# Mutating a nanobody against a DUF2591 protein

Our target was a protein from Betaproteobacteria that contains a DUF2591 domain, and the chain used here may be just one domain of it.

Target sequence: MKVSELKDELLDYWVAKANGVIEVHVVDAHCLVDHMPWKPSINWSQGGPIIEREGINLGHSLEAGSENCVAYMRSGRNRQKGLTPLVAAMRCYVDFKFGEEVSD

The site centered on a target strand running from N57 to S61, flanked by the loop residues I56, L62 and E63. It also took in V70 and Y72 on another strand, and a loop bearing S75, G76, R77 and R79.

The binder was a nanobody, a single antibody domain with three variable loops, CDR1 to CDR3.

Starting sequence: QVQLQESGGGLVQAGGSLRLSCAASGTISNVKETGWYRQAPGKERELVAGINNYGETFYADSVKGRFTISRDNAKNTVYLQMNSLKPEDTAVYYCAVDIAVPGSPFLFINYWGQGTQVTVSS

Predicted structure:
């Protein structure tokens, strides 16, 4: 699956994998880490620390289109788009760790 | 508040060269990254070359060794030197820049030019 297409619980799952989490589960469209909801793609308290720690740049494209949020690593690499800054940033982080495609 | 003007496109024979320019005007404070993209008819837009605020460059595999991105900071202008052009390089070429939001070290606004046509005849 292309990282640019990850969303919701699948994106959150791969973010947990990128953090090195071993015990991560998807149950009823929810991603759980240590039996707690893990939603870095929509919860700033979970995604924000990753953005800060990794030095992820965030921006907004003025081009017409639906996925207008943009993120990339400090080096300019792993550029990803999203409907929100968190989605773009979490895709960027997964791309940084695993490349442009993931499989389980 | 930032405007990009691409120039240097046109018709050229295979094996020829073109130099594209992207002049930025308006409120130009801190350019984090500049990129050249291209879009051929019926295809998705793709990154061709980029340069970050540290001066590091990166290229698509299809153009590596033939294209060179460079920056003239005094003119707020970025160039794409395109050598050994092939018919498959035919596309509309777009410049895009990421301008830092004042007071926000991680935030940027991504701006796009209108595009310039490059046509490589065989």

Residues are numbered sequentially along each chain, without an antibody numbering scheme. Nothing here was made or tested at the bench: every structure and every effect on binding was computed. Each mutant was built from the best design so far, the incumbent, and compared with it. At first, the incumbent was the starting nanobody.

## F108I

We begin in the binder's CDR3, where F108 lay against target N57, L58, G59, V70 and Y72, and its backbone hydrogen-bonded to the backbones of L58 and H60. With isoleucine there, predicted affinity fell steeply. No reliable bound structure emerged. Isoleucine is hydrophobic too, but it is smaller and branches near the backbone, so it probably could not cover the same surface as a flat ring.

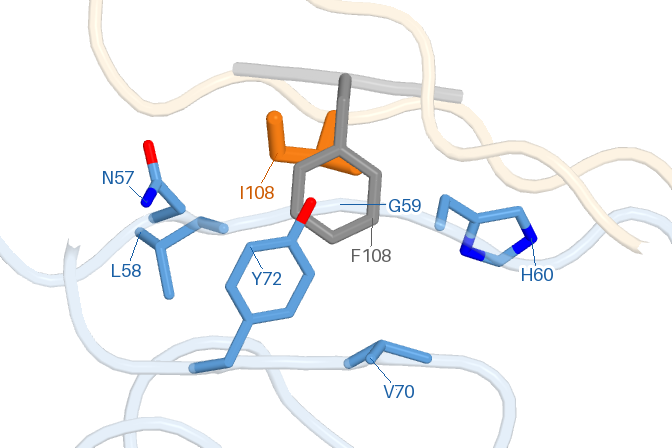
F108I overlaid on the incumbent's pose near target N57, L58, G59, H60, V70 and Y72, with the old side chain gray, the new one orange and the target blue. Only one of the repeated predictions is pictured each time, with dashes for its possible hydrogen bonds; some don't hold up in repeat predictions, and the text doesn't count them.

## E33K

In CDR1, E33 rested on target Y72 and G76 and formed a salt bridge with R79. Reversing its charge was expected to hurt badly. The mutant could not be placed with confidence, plausibly because lysine brought a positive charge up to the target's arginine.

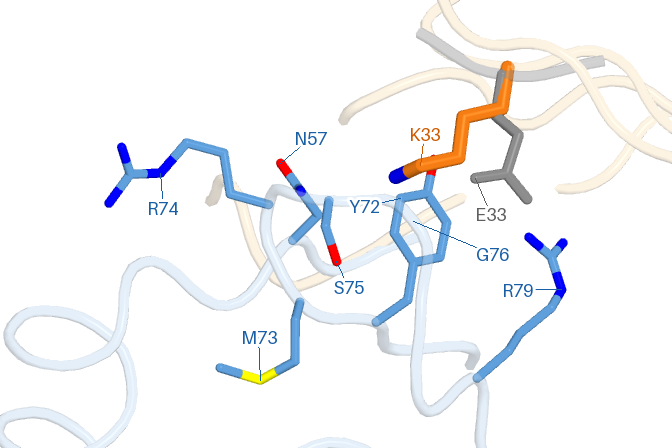
E33K overlaid on the incumbent's pose, with target Y72, G76 and R79 nearby.

## D98V

D98, in CDR3, touched and hydrogen-bonded to target Y72, and also paired with R79. The valine mutant was far less likely to bind, by the model. Its pose was uncertain. Valine is close to aspartate in size but cannot accept a hydrogen bond through its side chain, which may have left the tyrosine's hydroxyl without a partner.

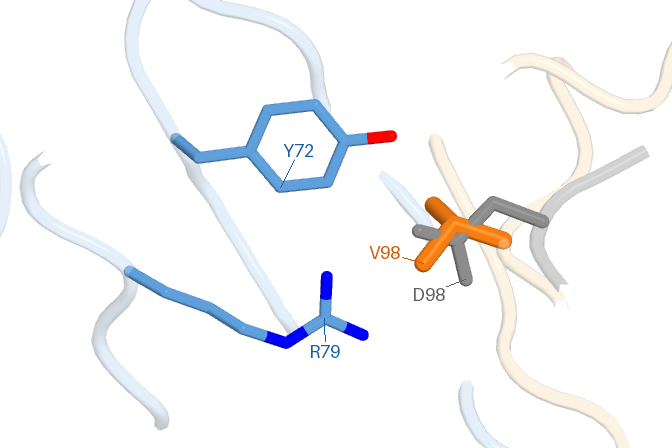
D98V overlaid on the incumbent's pose beside target Y72 and R79.

## Y54D

The CDR2 residue Y54 leaned on target R74. Substituting aspartate brought a large fall in predicted affinity. No dependable pose was found, and the contacts do not explain so large a loss. An acid near an arginine sounds attractive, but opposite charges need a suitable geometry to pair.

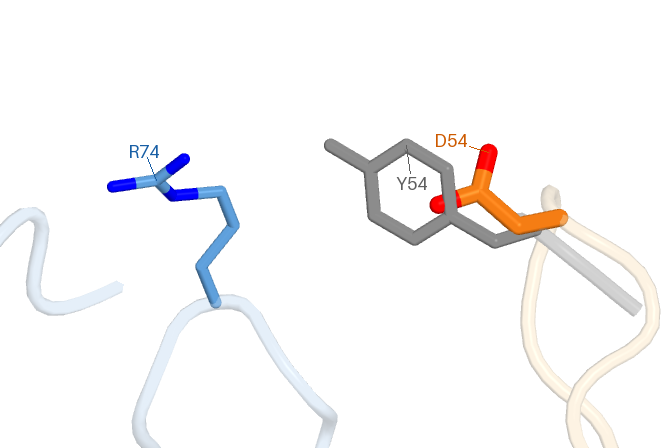
Y54D overlaid on the incumbent's pose next to target R74.

## F106D

Back in CDR3, F106 met the target through a backbone-to-backbone hydrogen bond with L58. Aspartate at this position was expected to hurt a great deal. The model settled on no convincing complex. Since aspartate can make the same backbone bond, the trouble may have been its charge, which is costly to pull out of water without a partner.

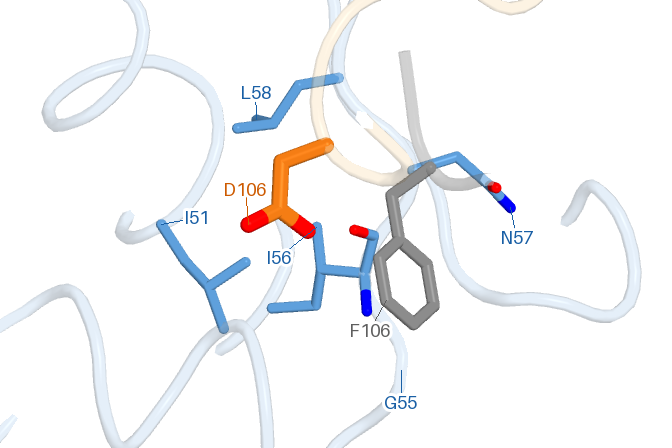
F106D overlaid on the incumbent's pose near target I56, N57 and L58.

## P105L

Next door, P105 only grazed target N57. Changing it to leucine left the nanobody less likely to bind, by the model. The pose was again doubtful. So faint a contact explains little, but proline restricts the backbone and may have helped hold CDR3 in shape.

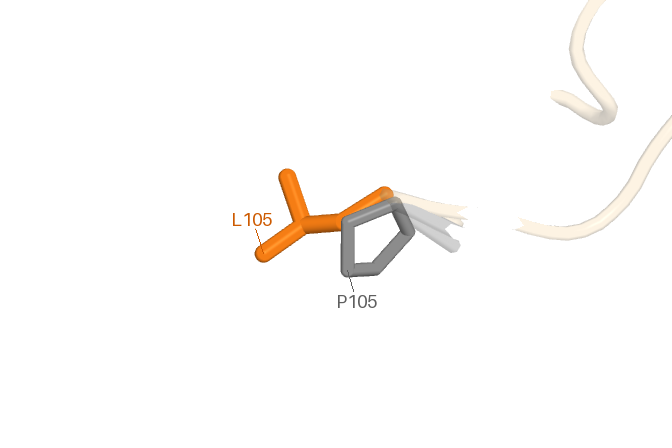
P105L in close-up, with no target residue near enough to be drawn.

## F108L

This mutant put leucine in place of the CDR3 ring that spanned target N57 to G59, V70 and Y72. Predicted affinity dropped sharply, and the binding mode was unresolved. Leucine branches farther out than isoleucine, yet both failed, suggesting that hydrophobicity alone could not replace the ring's size and flatness.

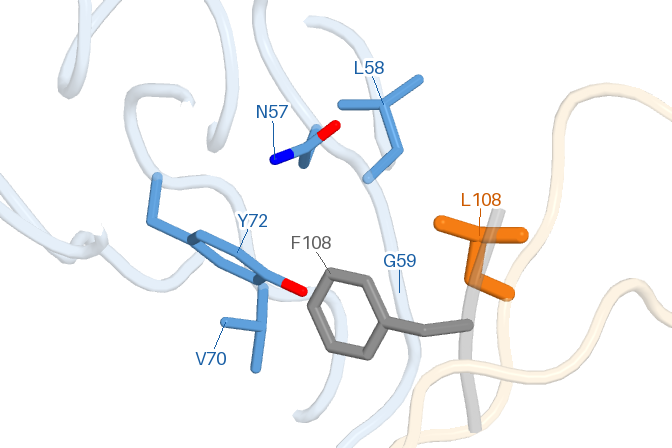
F108L among target N57, L58, G59, V70 and Y72.

## N110K

N110, farther along CDR3, made backbone hydrogen bonds with target H60 and L62, and both touched and hydrogen-bonded to S61. By the model, a lysine here made binding much less likely. There was no trustworthy pose to inspect. Target R79 lay close by, so repulsion between positive charges is a reasonable guess.

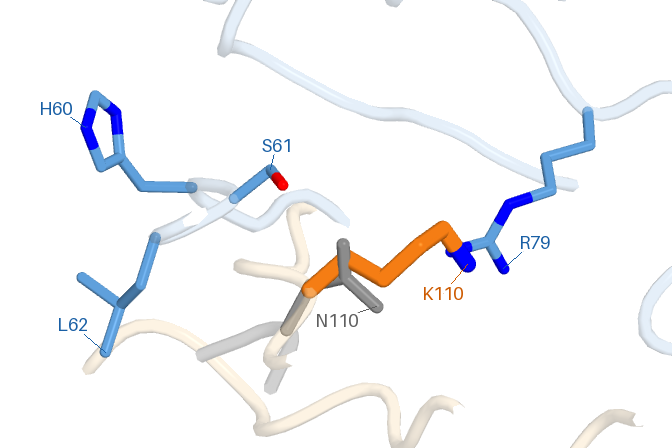
N110K overlaid on the incumbent's pose near target H60, S61, L62 and R79.

## L107G

The binder's L107 sat against target L58, a simple hydrophobic pairing. Trimming it to glycine was expected to hurt. The resulting placement was unreliable. Glycine offers no side chain for packing, and it may also have loosened a stretch of CDR3 whose backbone lined up with the target strand.

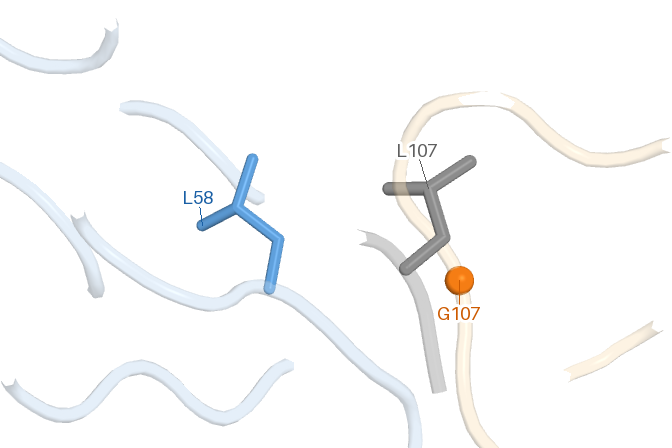
L107G beside target L58.

## F108Y

Here the binder's F108 gained a hydroxyl, keeping the ring that lay over target G59, V70, Y72 and their neighbors. Predicted affinity fell a long way, with no well-defined complex. The hydroxyl may have lacked room or a polar partner. Together with isoleucine and leucine, this pointed to a surface closely fitted to phenylalanine.

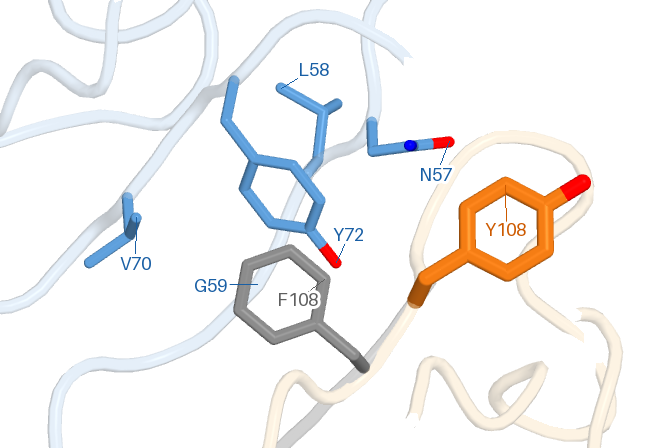
F108Y among target N57, L58, G59, V70 and Y72.

## D98E

Glutamate kept the charge of the binder's D98, the partner of target Y72 and R79, while adding a methylene group. The change was expected to hurt severely, and the pose could not be pinned down. With valine failing as well, the position seemed to need a polar group at just the right distance from the tyrosine.

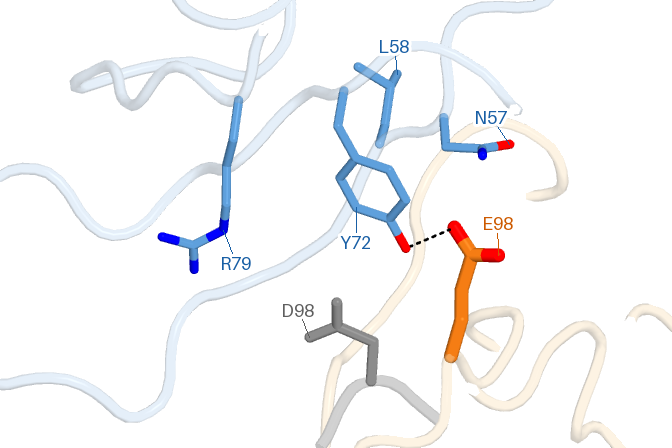
D98E near target N57, L58, Y72 and R79.

## N110G

Glycine removed the side chain of the binder's N110, which lay against target S61. This mutant was far less likely to bind, by the model. No credible pose came back. The backbone bonds to target H60 and L62 remained chemically possible, but lost packing and added flexibility may have undermined them.

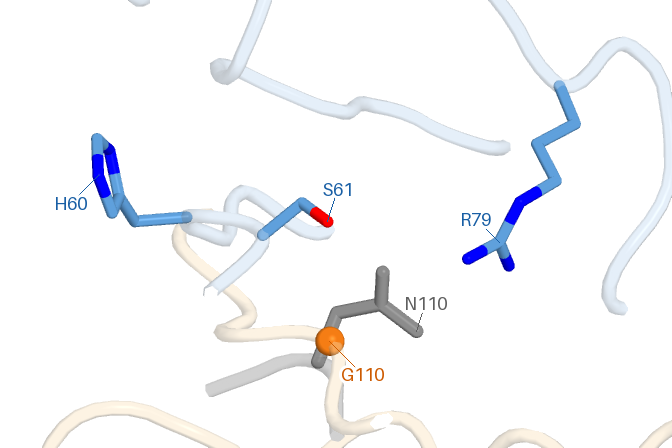
N110G overlaid on the incumbent's pose near target H60, S61 and R79.

## N110D

Aspartate preserved the shape of the binder's N110 beside target S61, but turned its amide into an acid. The result was a steep decline in predicted affinity. The complex was too uncertain to read. Perhaps this short side chain held its charge against the target strand without getting near enough to a positive partner.

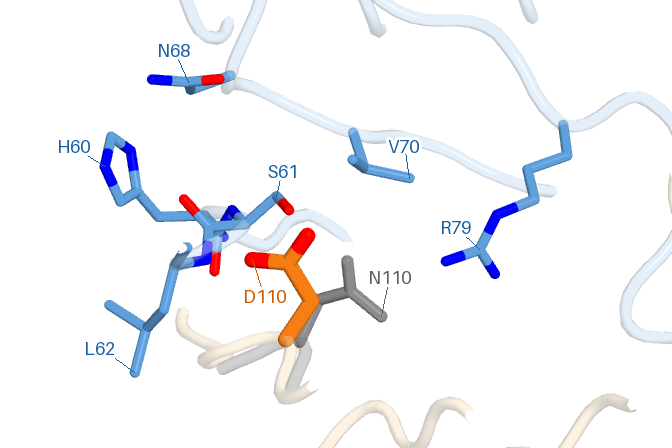
N110D overlaid on the incumbent's pose near target H60, S61, L62, V70 and R79.

## K32I

In CDR1, K32 lay along target N57 and hydrogen-bonded to it. Isoleucine lowered the predicted affinity, and the model gave no firm pose. A shorter, wholly nonpolar side chain could not keep that bond, which probably contributed to the loss.

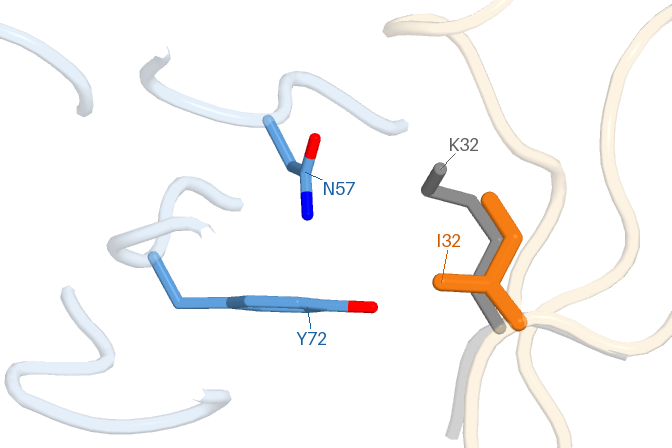
K32I near target N57 and Y72.

## N110Y

This mutant set a large aromatic ring where the binder's N110 had contacted target H60, S61 and L62. Tyrosine was expected to hurt greatly. Its bound arrangement remained unclear, though a rigid, bulky ring may have crowded the place where the two backbones met.

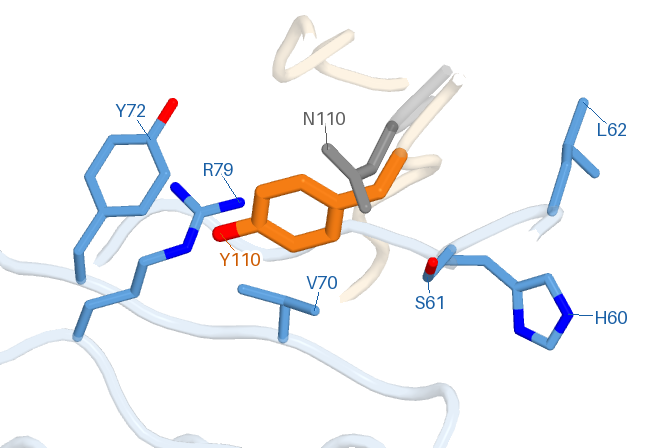
N110Y overlaid on the incumbent's pose near target H60, S61, L62, V70, Y72 and R79.

## N110L

Leucine is roughly the size of the binder's N110, which hydrogen-bonded to target S61, but has no polar group in its side chain. Binding became less likely, by the model, though the loss was smaller than with the earlier substitutions here. The pose was not dependable. Leucine may have kept some packing while fitting poorly into polar surroundings.

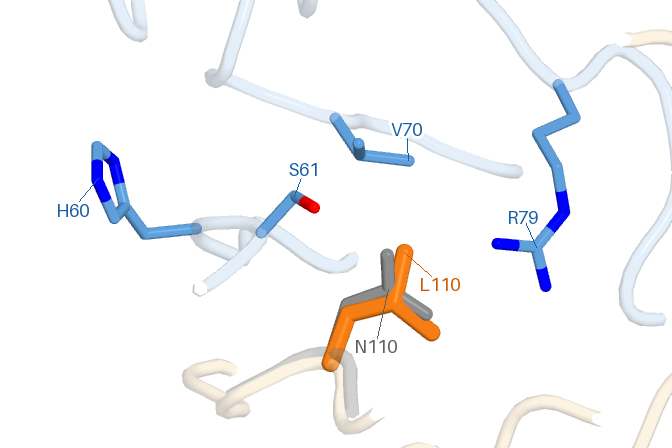
N110L near target H60, S61, V70 and R79.

## N110E

Glutamate offered a longer, acidic side chain in place of the binder's N110, alongside target H60, S61 and L62. Predicted affinity rose, and this mutant became the incumbent.

E110 kept the backbone bonds to target H60 and L62, along with the packing and hydrogen bond at S61. It added a salt bridge to target R79, while also coming close to the like charge of target E63. The attraction apparently outweighed the repulsion. Since aspartate had failed, the gain likely required both negative charge and the extra reach.

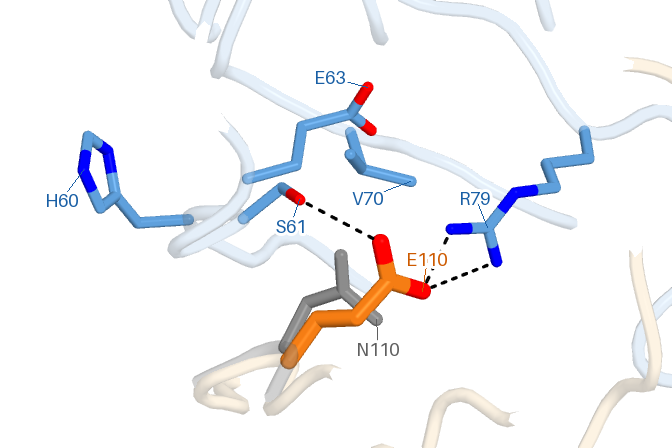
N110E near target H60, S61, E63, V70 and R79.

## F58R

With N110E carried forward, the next mutation was in CDR2, where the binder's F58 rested on target R77. Arginine was expected to help, and N110E+F58R took over as incumbent.

R58 still lay against target R77 and now hydrogen-bonded to the backbone of G76. Arginines can stack despite their like charges, and their tips donate hydrogen bonds that phenylalanine cannot, which may explain the gain. Meanwhile, the binder's E33 and D98 both lost their salt bridges to target R79, so those pairings appeared dispensable in this design.

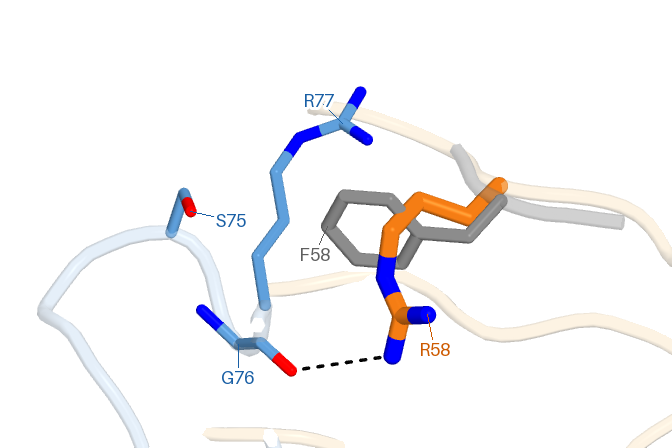
F58R beside target S75, G76 and R77.

## F106N

On the N110E+F58R background, asparagine replaced the CDR3 residue F106, whose backbone was bonded to target L58. The mutant was more likely to bind, by the model, and became the incumbent.

N106 retained that backbone bond. Elsewhere, the binder's framework residue Y37 came to rest on target R79, while its Y54 lost contact with R74. The local contacts do not explain the improvement. Still, asparagine and aspartate are nearly the same shape, so the earlier failure here probably reflected charge more than the missing ring, although the two were tried on different backgrounds.

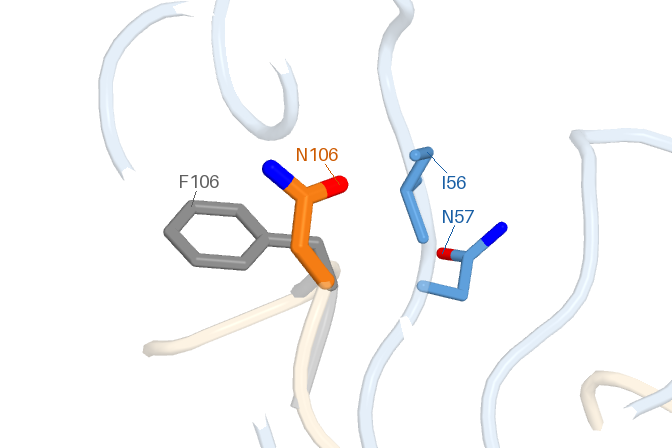
F106N near target I56 and N57.

## N110E+F58R+F106N

The best design overall carried these three mutations. Its predicted affinity was far above that of the starting nanobody, and its interface was modelled with confidence.

Final sequence: QVQLQESGGGLVQAGGSLRLSCAASGTISNVKETGWYRQAPGKERELVAGINNYGETRYADSVKGRFTISRDNAKNTVYLQMNSLKPEDTAVYYCAVDIAVPGSPNLFIEYWGQGTQVTVSS

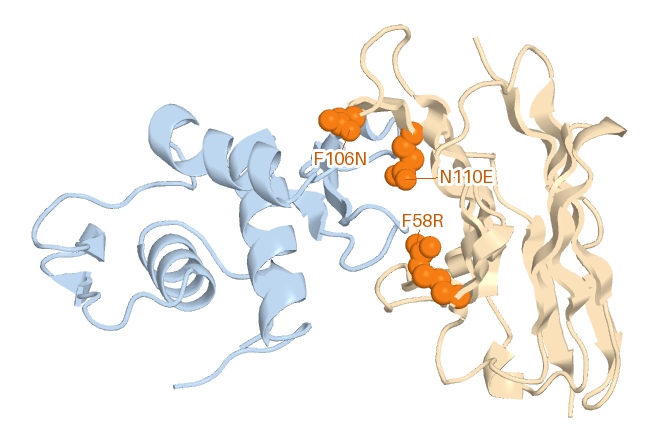
The whole final complex, with the target pale blue, the binder pale orange and the side chains changed from the start shown as orange spheres.

What did this target want from a binder? The predictions favored a CDR3 running along the target strand, with binder positions 106, 108 and 110 making backbone hydrogen bonds to target L58, H60 and L62. They favored phenylalanine at 108, covering target G59, V70 and Y72, a neutral amide at 106, and glutamate at 110, long enough to reach target R79.

Around that core, they favored a short acid at binder position 98 for target Y72, lysine at 32 for target N57, and arginine at 58, which bonded to the target backbone at S75 and G76 in the final model. Other binder contacts were never varied: I109 and Y111 on target L62, and the framework residues Y37 on target R79, R45 on E63, and W112 on S61 and E63.

The predictions argued against lysine at binder positions 33 and 110, near target R79, against aspartate at 54, 106 and 110, and against giving up P105 or L107 for the replacements tried. They also warned against trusting a swap because it looks conservative: F108Y, D98E and N110D each changed only a few atoms, and each sharply lowered predicted affinity.